Substitutions in a minibinder against Endonuclease 8 1

The target is Endonuclease 8 1 from Actinomycetes, possibly a single domain of it.

Target sequence: MPEGHTLHRLAGLHHELFAGRRVRVASPQGRFATSASLLDGSVLERAEAHGKHLFHHYGPDRVVHVHLGLYGTFSQSELPVTEPRGQVRMRIVGETHWADLRGPTACELLTGEEVAALRARLGPDPLRADADPERAWARISRSRSSIAALLMDQEVLAGVGNVYRAEVLFRHGIPPRTPGRELAREQWELIWADLVELMADGVRVGRIDTVRPEHTPEATGRPPRQDRHGGEVYVYRRAGMPCLVCGTPVATADLAGRKLYWCPTCQPG

Starting binder sequence: MSSDEDLARFEEEIEELLEEIKDEGEALEEENPDLTEVPVWAELPPDSTDLRDLRFVIEFEFPSGVITFHFDNFEELKDAFQ

This is the structural model for those sequences.
């Protein structure tokens, strides 16, 4: 599942490939056909992300909102176009590239007011300049829900998925079941600052690397990660493997249907 | 508990397998210079909101063409990767 850094990468790429030029817009599967016809031949002005939501602006009241969800994809290729493969919700064709959207949970043409309303319901996004971490803290500090649940709640904090959740809690020694109201403000400030840096690095390099320099394969003499689940991480999908810091087997459990990963020694609770 | 928790668990299983397939595809691309991309995606039929109706596609892209594998549901996909 894409986390918010992936959506910011996608928005940046779409801005690079399409912004400032007329594009052809179609809906090969048909479910976006009316909206596509209204946009076809228009200038895509800019692309941006908020959390796991992508926005293509064609004007102040003509914004395409995309939410990929669990299984959606938005891929691009150099011209010429090929026949649509699979259920393509939206195809965009620019001067050098084209892109196909498949399987989104949302693909809709919104007014500026509707975009503002949607974004008002989302938590702050660590990758946005307009993010206000106090909005997230206000929700976290009063909640009896676990910090693990709160970090995944997109109305509390936008763009954080299971990888960044697991890793930031490990990096700051926080037990995942700590109630939000029991979290110190100083811990939240460290989490937020760390998310800003980690997610910005994820945008830059295209993978999630969370392991600190002193714990890398080079620094410790361990072999590099072999399983290709992205970058070097401390706990995410490492259940049963030795913690990179202390050797305790990484624990896993279900929380609200999603898997937790943590080191019980480094995150005592 | 609730059908919402059961749905979340199923979503987690799907996510894990899709991530695993994508990671293996990247490894294959690095090991096989003729293989340019291994995209994977899923989609619901237009008239469904039930995740059990998800269909999956994996493609192996070469300069000479594309080999496409279709899976009618998650169990078929999972069985292919067991």
């Amino acid at each position: 599942m894409p986390e918010g850094h992936t959506l910011h990468r996608l928005a940046g790429l779409h801005h690079e490939l399409f912004a400032g030029r007329r594009v052809r817009v179609a809906s090969p599967q048909g479910r976006f056909a009316t909206s596509a016809s209204l946009l076809d031949g228009s200038v895509l002005e800019r692309a941006e992300a908020h959390g796991k939501h992508l926005f293509h602006h064609y004007g102040p009241d003509r914004v395409v909102h995309v939410h990929l969800g669990l299984y959606g994809t938005f891929s691009q290729s150099e011209l010429p176009v090929t026949e649509p493969r699979g259920q393509v919700r939206m195809r965009i064709v620019g001067e050098t590239h084209w892109a196909d959207l498949r399987g989104p949970t949302a693909c809709e043409l919104l007014t500026g007011e509707e975009v503002a309303a949607l974004r008002a319901r989302l938590g702050p996004d660590p990758l946005r300049a307009d993010a206000d971490p106090e909005r997230a803290w206000a929700r976290i500090s009063r909640s009896r829900s676990s910090i693990a649940a709160l970090l995944m709640d997109q109305e509390v904090l936008a763009g954080v998925g299971n990888v960044y959740r697991a890793e930031v809690l490990f990096r700051h020694g926080i037990p995942p079941r700590t109630p939000g109201r029991e979290l110190a403000r100083e811990q939240w400030e460290l989490i937020w600052a760390d998310l800003v840096e980690l997610m910005a690095d994820g945008v830059r390099v295209g993978r999630i690397d969370t392991v600190r320099p002193e714990h890398t394969p080079e620094a410790t003499g361990r072999p590099p990660r072999q399983d290709r689940h992205g970058g070097e991480v401390y706990v995410y999908r490492r259940a049963g493997m030795p913690c990179l810091v202390c050797g305790t087997p990484v624990a896993t459990a279900d929380l609200a249907g999603r898997k937790l990963y943590w080191c019980p020694t480094c995150q005592p609770g | 508990m609730s059908s919402d928790e059961d749905l979340a668990r199923f979503e987690e299983e799907i996510e894990e397998l899709l991530e695993e397939i994508k990671d293996e595809g990247e490894a294959l691309e690095e090991e096989n210079p003729d293989l340019t991309e291994v995209p994977v995606w899923a989609e619901l039929p237009p008239d469904s909101t039930d995740l059990r109706d998800l269909r999956f596609v994996i493609e192996f892209e070469f300069p000479s063409g594309v080999i496409t594998f279709h899976f009618d549901n998650f169990e078929e996909l999972k069985d292919a990767f067991q």

Nothing here is measured by experiment; all structures and binding effects are computational predictions.

Q: Characterise the predicted binding outcome of D4P, near the start of the binder's first helix.

A: Improved binding is predicted. Neither aspartate nor proline holds a steady contact with the target, so the contacts do not explain the gain. Proline is often tolerated in the first turn of a helix and may stiffen it here. This variant becomes the reference, meaning the best design so far, on which the next step is built and against which it is judged.

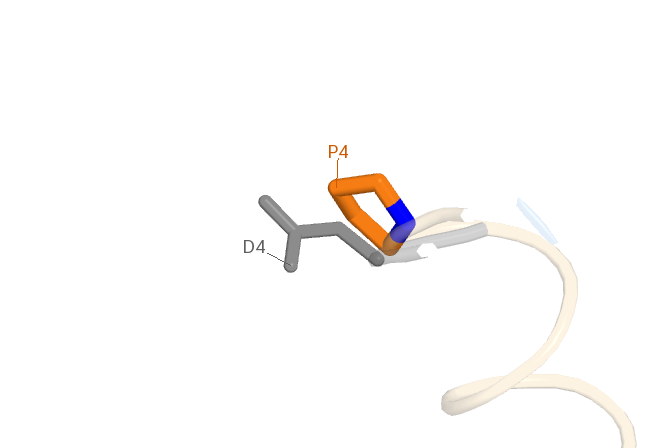
D4P, with the old side chain gray and the new one orange; target residues, blue in close-ups, are too distant to appear here. Throughout, dashed lines are the polar contacts of just the one model drawn; the discussion ignores those that don't recur across predictions.

Q: State how E37K, in a binder loop, alters the modelled interaction with the target.

A: The modelled interaction is enhanced. E37 has no lasting partner on the target, whereas K37 hydrogen bonds to S77 on a target strand. Lysine's long, flexible side chain may supply the reach that glutamate lacks. Elsewhere, binder W41 now rests against target R85, and binder L51 against target L70. E37K is carried forward.

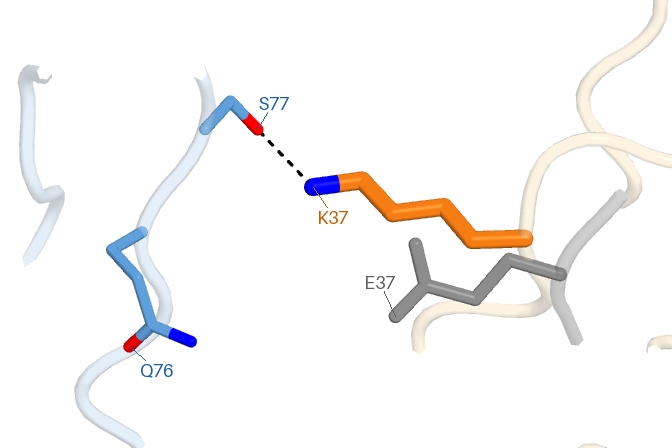
E37K beside target Q76 and S77.

Q: Consider E20D and D23S together, both in the first helix. Are they worth making?

A: Probably, yes: a large gain in binding is predicted. D20 keeps the salt bridge that E20 makes with target R237, and it also lies against target H229 and hydrogen bonds to it. Position 23 trades its contact with H229 for one with target R228, whose backbone accepts a hydrogen bond from the serine. Nearby, binder E19 gains a hydrogen bond to target Y236 and a salt bridge to R237. Shorter side chains may let the helix settle against these target loops, though neither substitution can be credited alone. Both enter the reference.

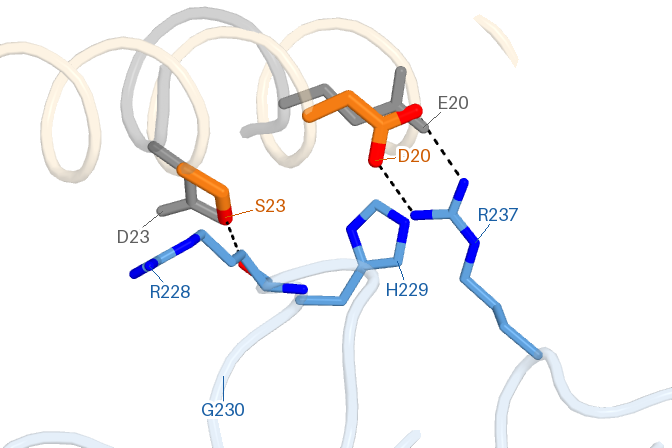
E20D and D23S with target R228, H229, G230 and R237.

Q: What is your best estimate of whether D20S, in the same helix, strengthens, weakens or preserves binding?

A: It weakens binding greatly, by this prediction. Serine loses the salt bridge with target R237 and all contact with target H229. Other links go too: binder R9 to the backbone of target G257, binder E12 to target R258, and binder E19 to target Y236. Since both glutamate and aspartate pair with R237, the likely lesson is that position 20 needs a negative charge and that smallness alone is insufficient. D20 stays.

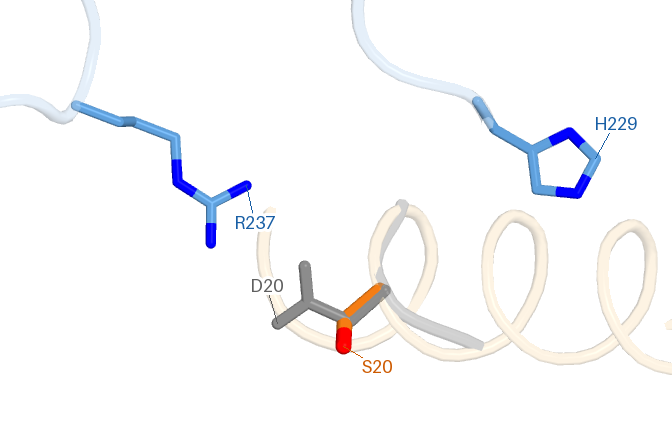
D20S with target H229 and R237.

Q: Does predicted binding stay intact with E59R, in the binder's second strand?

A: No, it is predicted to weaken sharply. E59 lies against target R85 and forms a salt bridge with it. R59 gives up that pairing and brings a positive charge close to target R102, so lost attraction and new repulsion probably both contribute. Binder W41 also loses contact with target R85 and G86, while at target L70 binder L51 drops away and binder E15 comes in. The reference keeps E59.

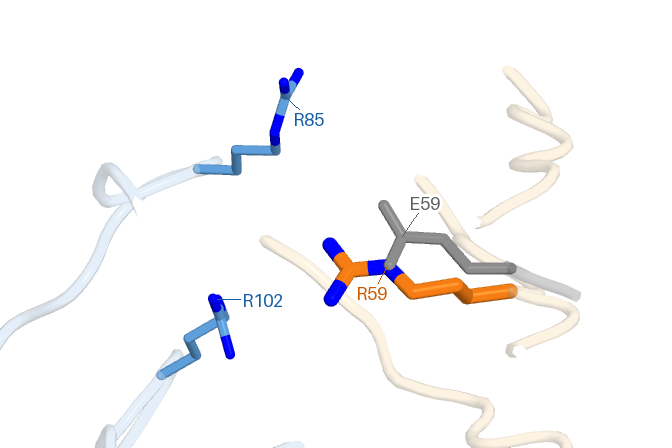
E59R with target R85 and R102.

Q: Characterise the predicted binding outcome of a step combining E12D, A27E and E29I in the first helix with A42G in the first strand.

A: Improved binding is expected. D12 retains the packing and salt bridge with target R258, but gives up the hydrogen bond to target N162 and the contacts with target K259. Binder E16 now lies against K259 and hydrogen bonds to target Y261. A27 rests on target R228, whereas E27 only grazes target Q226, and position 29 has no steady contact in either form.

On the strand, the packing of A42 against target Y71 becomes a hydrogen bond between the two backbones, perhaps because glycine allows a closer approach. Binder E15 gains contact with target L70 as binder L51 loses it, and binder W41 leaves target R85 and G86. The gain cannot be assigned to any one substitution, and all four are carried forward.

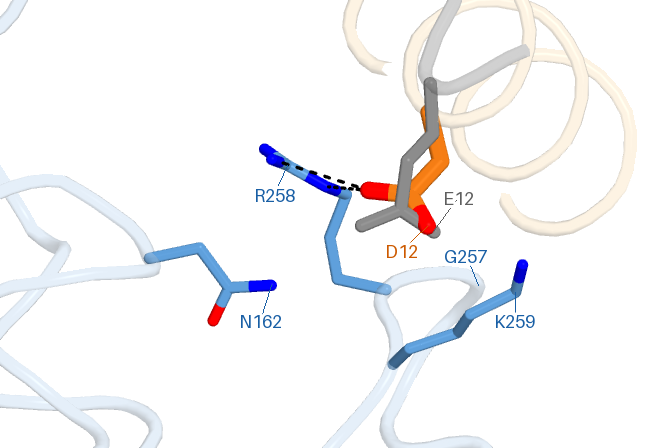
E12D with target N162, G257, R258 and K259.

Q: State how E19K, in the first helix, alters the modelled interaction.

A: The modelled interaction is diminished. E19 sits against target M1 and Y236, hydrogen bonds to Y236 and forms a salt bridge with target R237. Lysine keeps only a hydrogen bond to Y236, and binder E16 loses its packing with target K259 and its hydrogen bond to target Y261. A positive side chain appears poorly suited to this basic patch. E19 is retained.

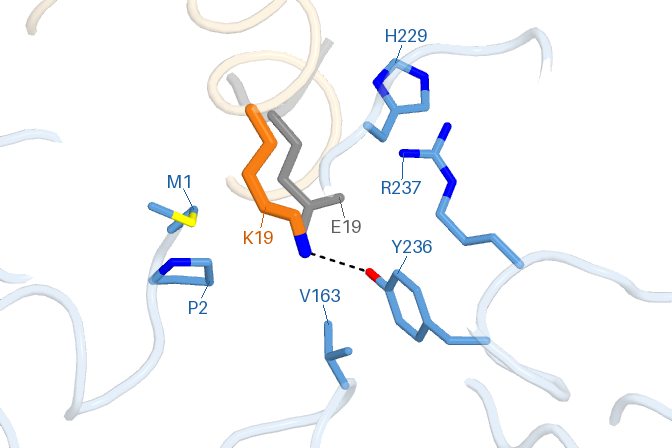
E19K with target M1, P2, V163, H229, Y236 and R237.

Q: Is L44M, in the loop after the first strand, worth making?

A: Not for binding, where little change is expected. Leucine and methionine both just brush target R31 and Y71, so exchanging these similarly sized hydrophobic residues plausibly matters little. Binder E15 gains a hydrogen bond to the backbone of target M1, and binder E27 a salt bridge with target R228, without a clear benefit. The reference is unchanged.

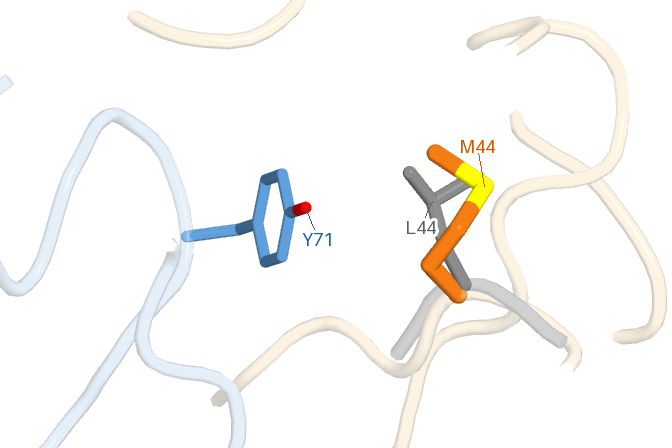
L44M beside target Y71.

Q: Would you estimate that E30K, late in the first helix, strengthens, weakens or preserves binding?

A: It roughly preserves binding, by this prediction. The salt bridge from E30 to target R228 disappears, and K30 finds no steady partner. However, binder E24 takes up a salt bridge with the same arginine, which may make up for the loss. The substitution is not adopted.

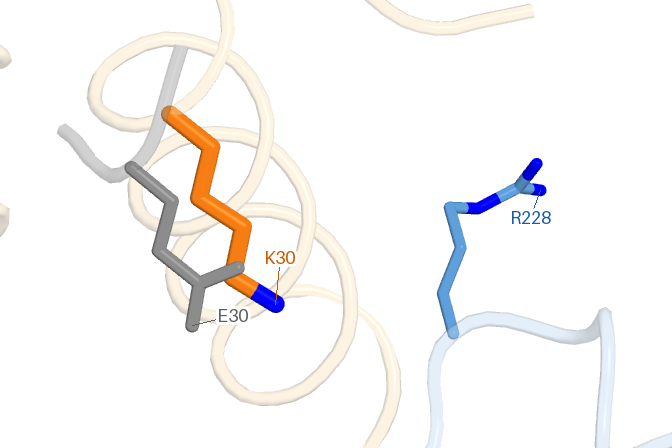
E30K beside target R228.

Q: Does predicted binding stay intact with L18I, midway along the first helix?

A: Yes, it is predicted to stay about the same. Both isomers lie against target Y71, suggesting that either shape gives the ring enough hydrophobic surface. A new salt bridge from binder E16 to target R237 and a contact between binder F81 and target R228 bring no evident advantage. The reference keeps L18.

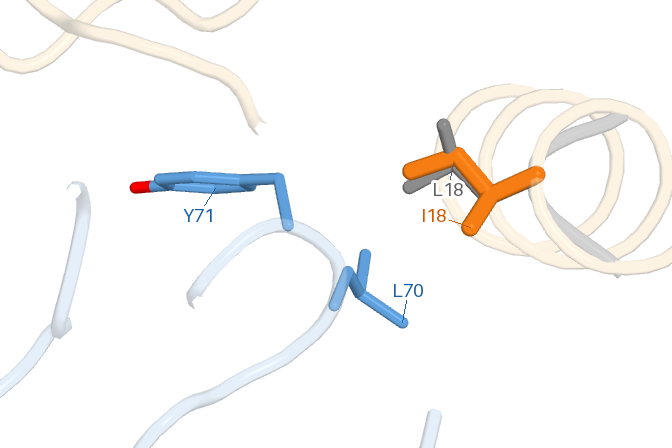
L18I with target L70 and Y71.

Q: Characterise the predicted binding outcome of W41Q with G42Y, neighbours in the first strand.

A: Severely impaired binding is predicted, and the variant cannot be placed on the target with confidence, so its contacts are unknown. In the reference, W41 lies against target T73 and R102, and G42 shares a backbone hydrogen bond with target Y71. Glutamine removes a broad aromatic face, while tyrosine adds bulk where the backbones meet. Either or both could be responsible, and neither is kept.

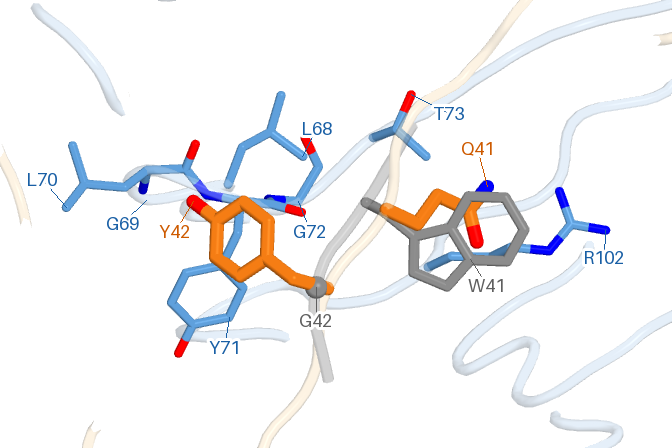
W41Q and G42Y laid onto the earlier design's pose, with target L68, G69, L70, Y71, G72, T73 and R102.

Q: State how R9S in the first helix, together with L54Y in a loop, alters the modelled interaction.

A: The modelled interaction is greatly diminished. R9 forms a salt bridge with target D254 and rests on target G257, whereas the short, neutral serine merely skims G257. L54 lies against target Y71, but Y54 holds no steady contact. Binder E5 also leaves target A256, and binder D12 replaces E16 in packing against target K259. Losing an ion pair and a hydrophobic contact could explain the fall, though their shares cannot be separated. Both substitutions are dropped.

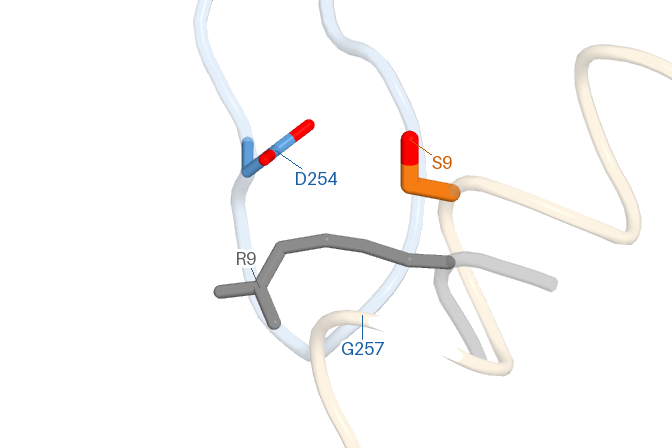
R9S with target D254 and G257.

Q: Consider L54Y paired instead with E59N in the second strand. Is that worth making?

A: Probably not; binding is predicted to fall steeply. This time Y54 keeps the contact with target Y71, but its surroundings shift: binder I14 and F56 meet Y71, and binder L18 moves from Y71 to target L70. Neutral N59 only grazes target R85 and R102, and the salt bridges to R85 from binder positions 59 and 61 both vanish. This fits the need for an acid suggested by E59R, although L54Y, never tested alone, may share the blame. The reference stands.

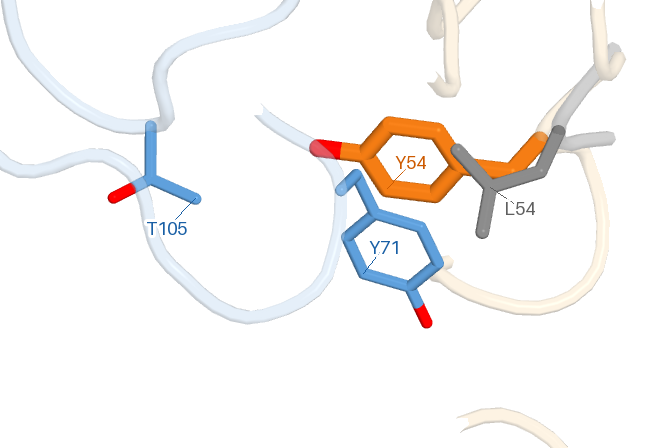
L54Y with target Y71 and T105.

Q: What is your best estimate of how E11D, in the first helix, affects binding?

A: It weakens binding, by this prediction. Both acids touch target L70. Elsewhere, binder E5 loses contact with target A256 and binder D12 gains one with target K259. The shorter aspartate may offer the leucine less nonpolar surface, but the contacts do not settle the cause. E11 stays.

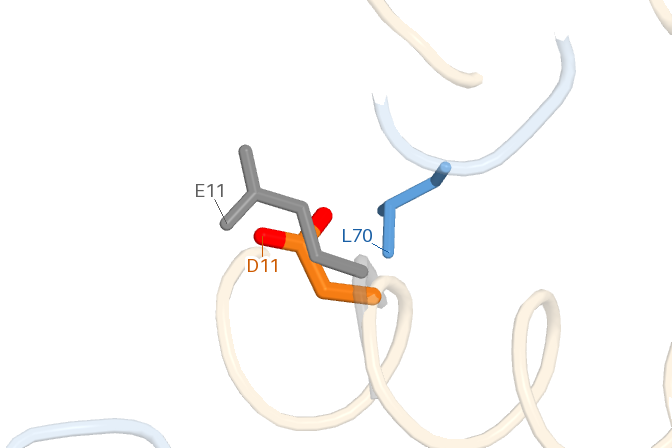
E11D beside target L70.

Q: Does predicted binding stay intact with E11R at the same position?

A: No, it is predicted to weaken. Arginine still lies against target L70, and binder L44 even gains contact with target Y71, so the contacts leave the loss unexplained. With a shorter acid and a longer base both faring worse, position 11 may favor glutamate's combination of length and negative charge. E11R is not kept.

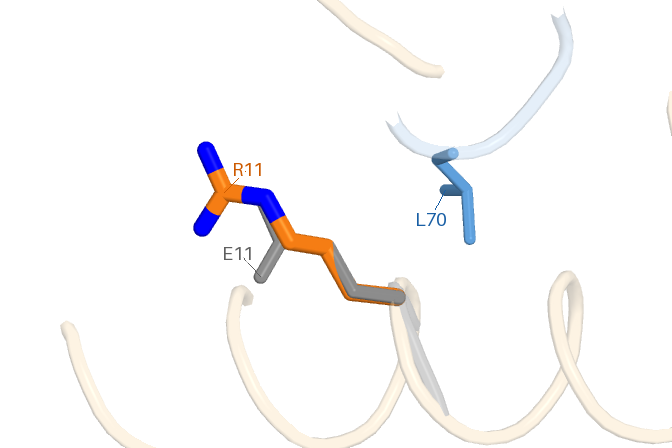
E11R beside target L70.

The best design overall is the reference reached at the sixth step, carrying D4P, E12D, E20D, D23S, A27E, E29I, E37K and A42G. It is predicted to bind far better than the starting design, and its interface is modelled with confidence.

Final binder sequence: MSSPEDLARFEDEIEELLEDIKSEGEELIEENPDLTKVPVWGELPPDSTDLRDLRFVIEFEFPSGVITFHFDNFEELKDAFQ

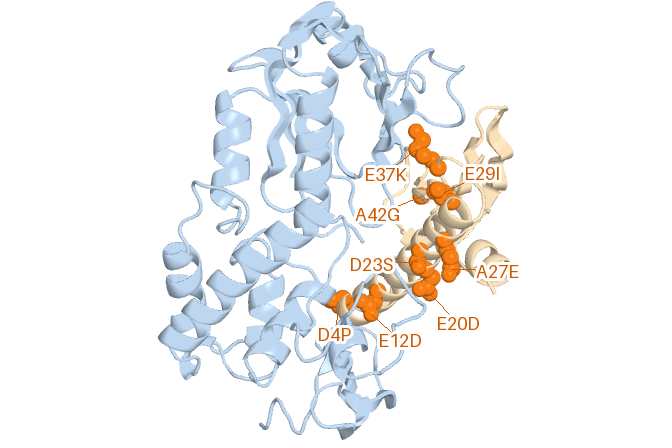
The whole final complex, with the target pale blue, the binder pale orange and side chains that differ from the start as orange spheres.

For this target, the predictions favor an acidic helix face set against basic residues. Binder D12 and E15 pair with target R258, binder E16 with target K259, and binder E19 and D20 with target R237. Aspartate at 20 does especially well alongside serine at 23. Positive binder residues suit particular sites, with R9 at target D254 and K37 at target Q76 and S77.

The predictions also favor binder acids at 59 and 61 facing target R85, glutamate at 11 against target L70, and leucine or isoleucine at 18 against target Y71. Binder W41, G42 and L54 appear worth keeping as an aromatic, a minimal and an aliphatic residue, although that evidence comes from combined substitutions. Binder positions 30 and 44 tolerate the changes tried. The predictions argue against reversing the charge at 11, 19 or 59, shortening E11, removing the acid at 20, and giving up W41 while adding bulk at 42.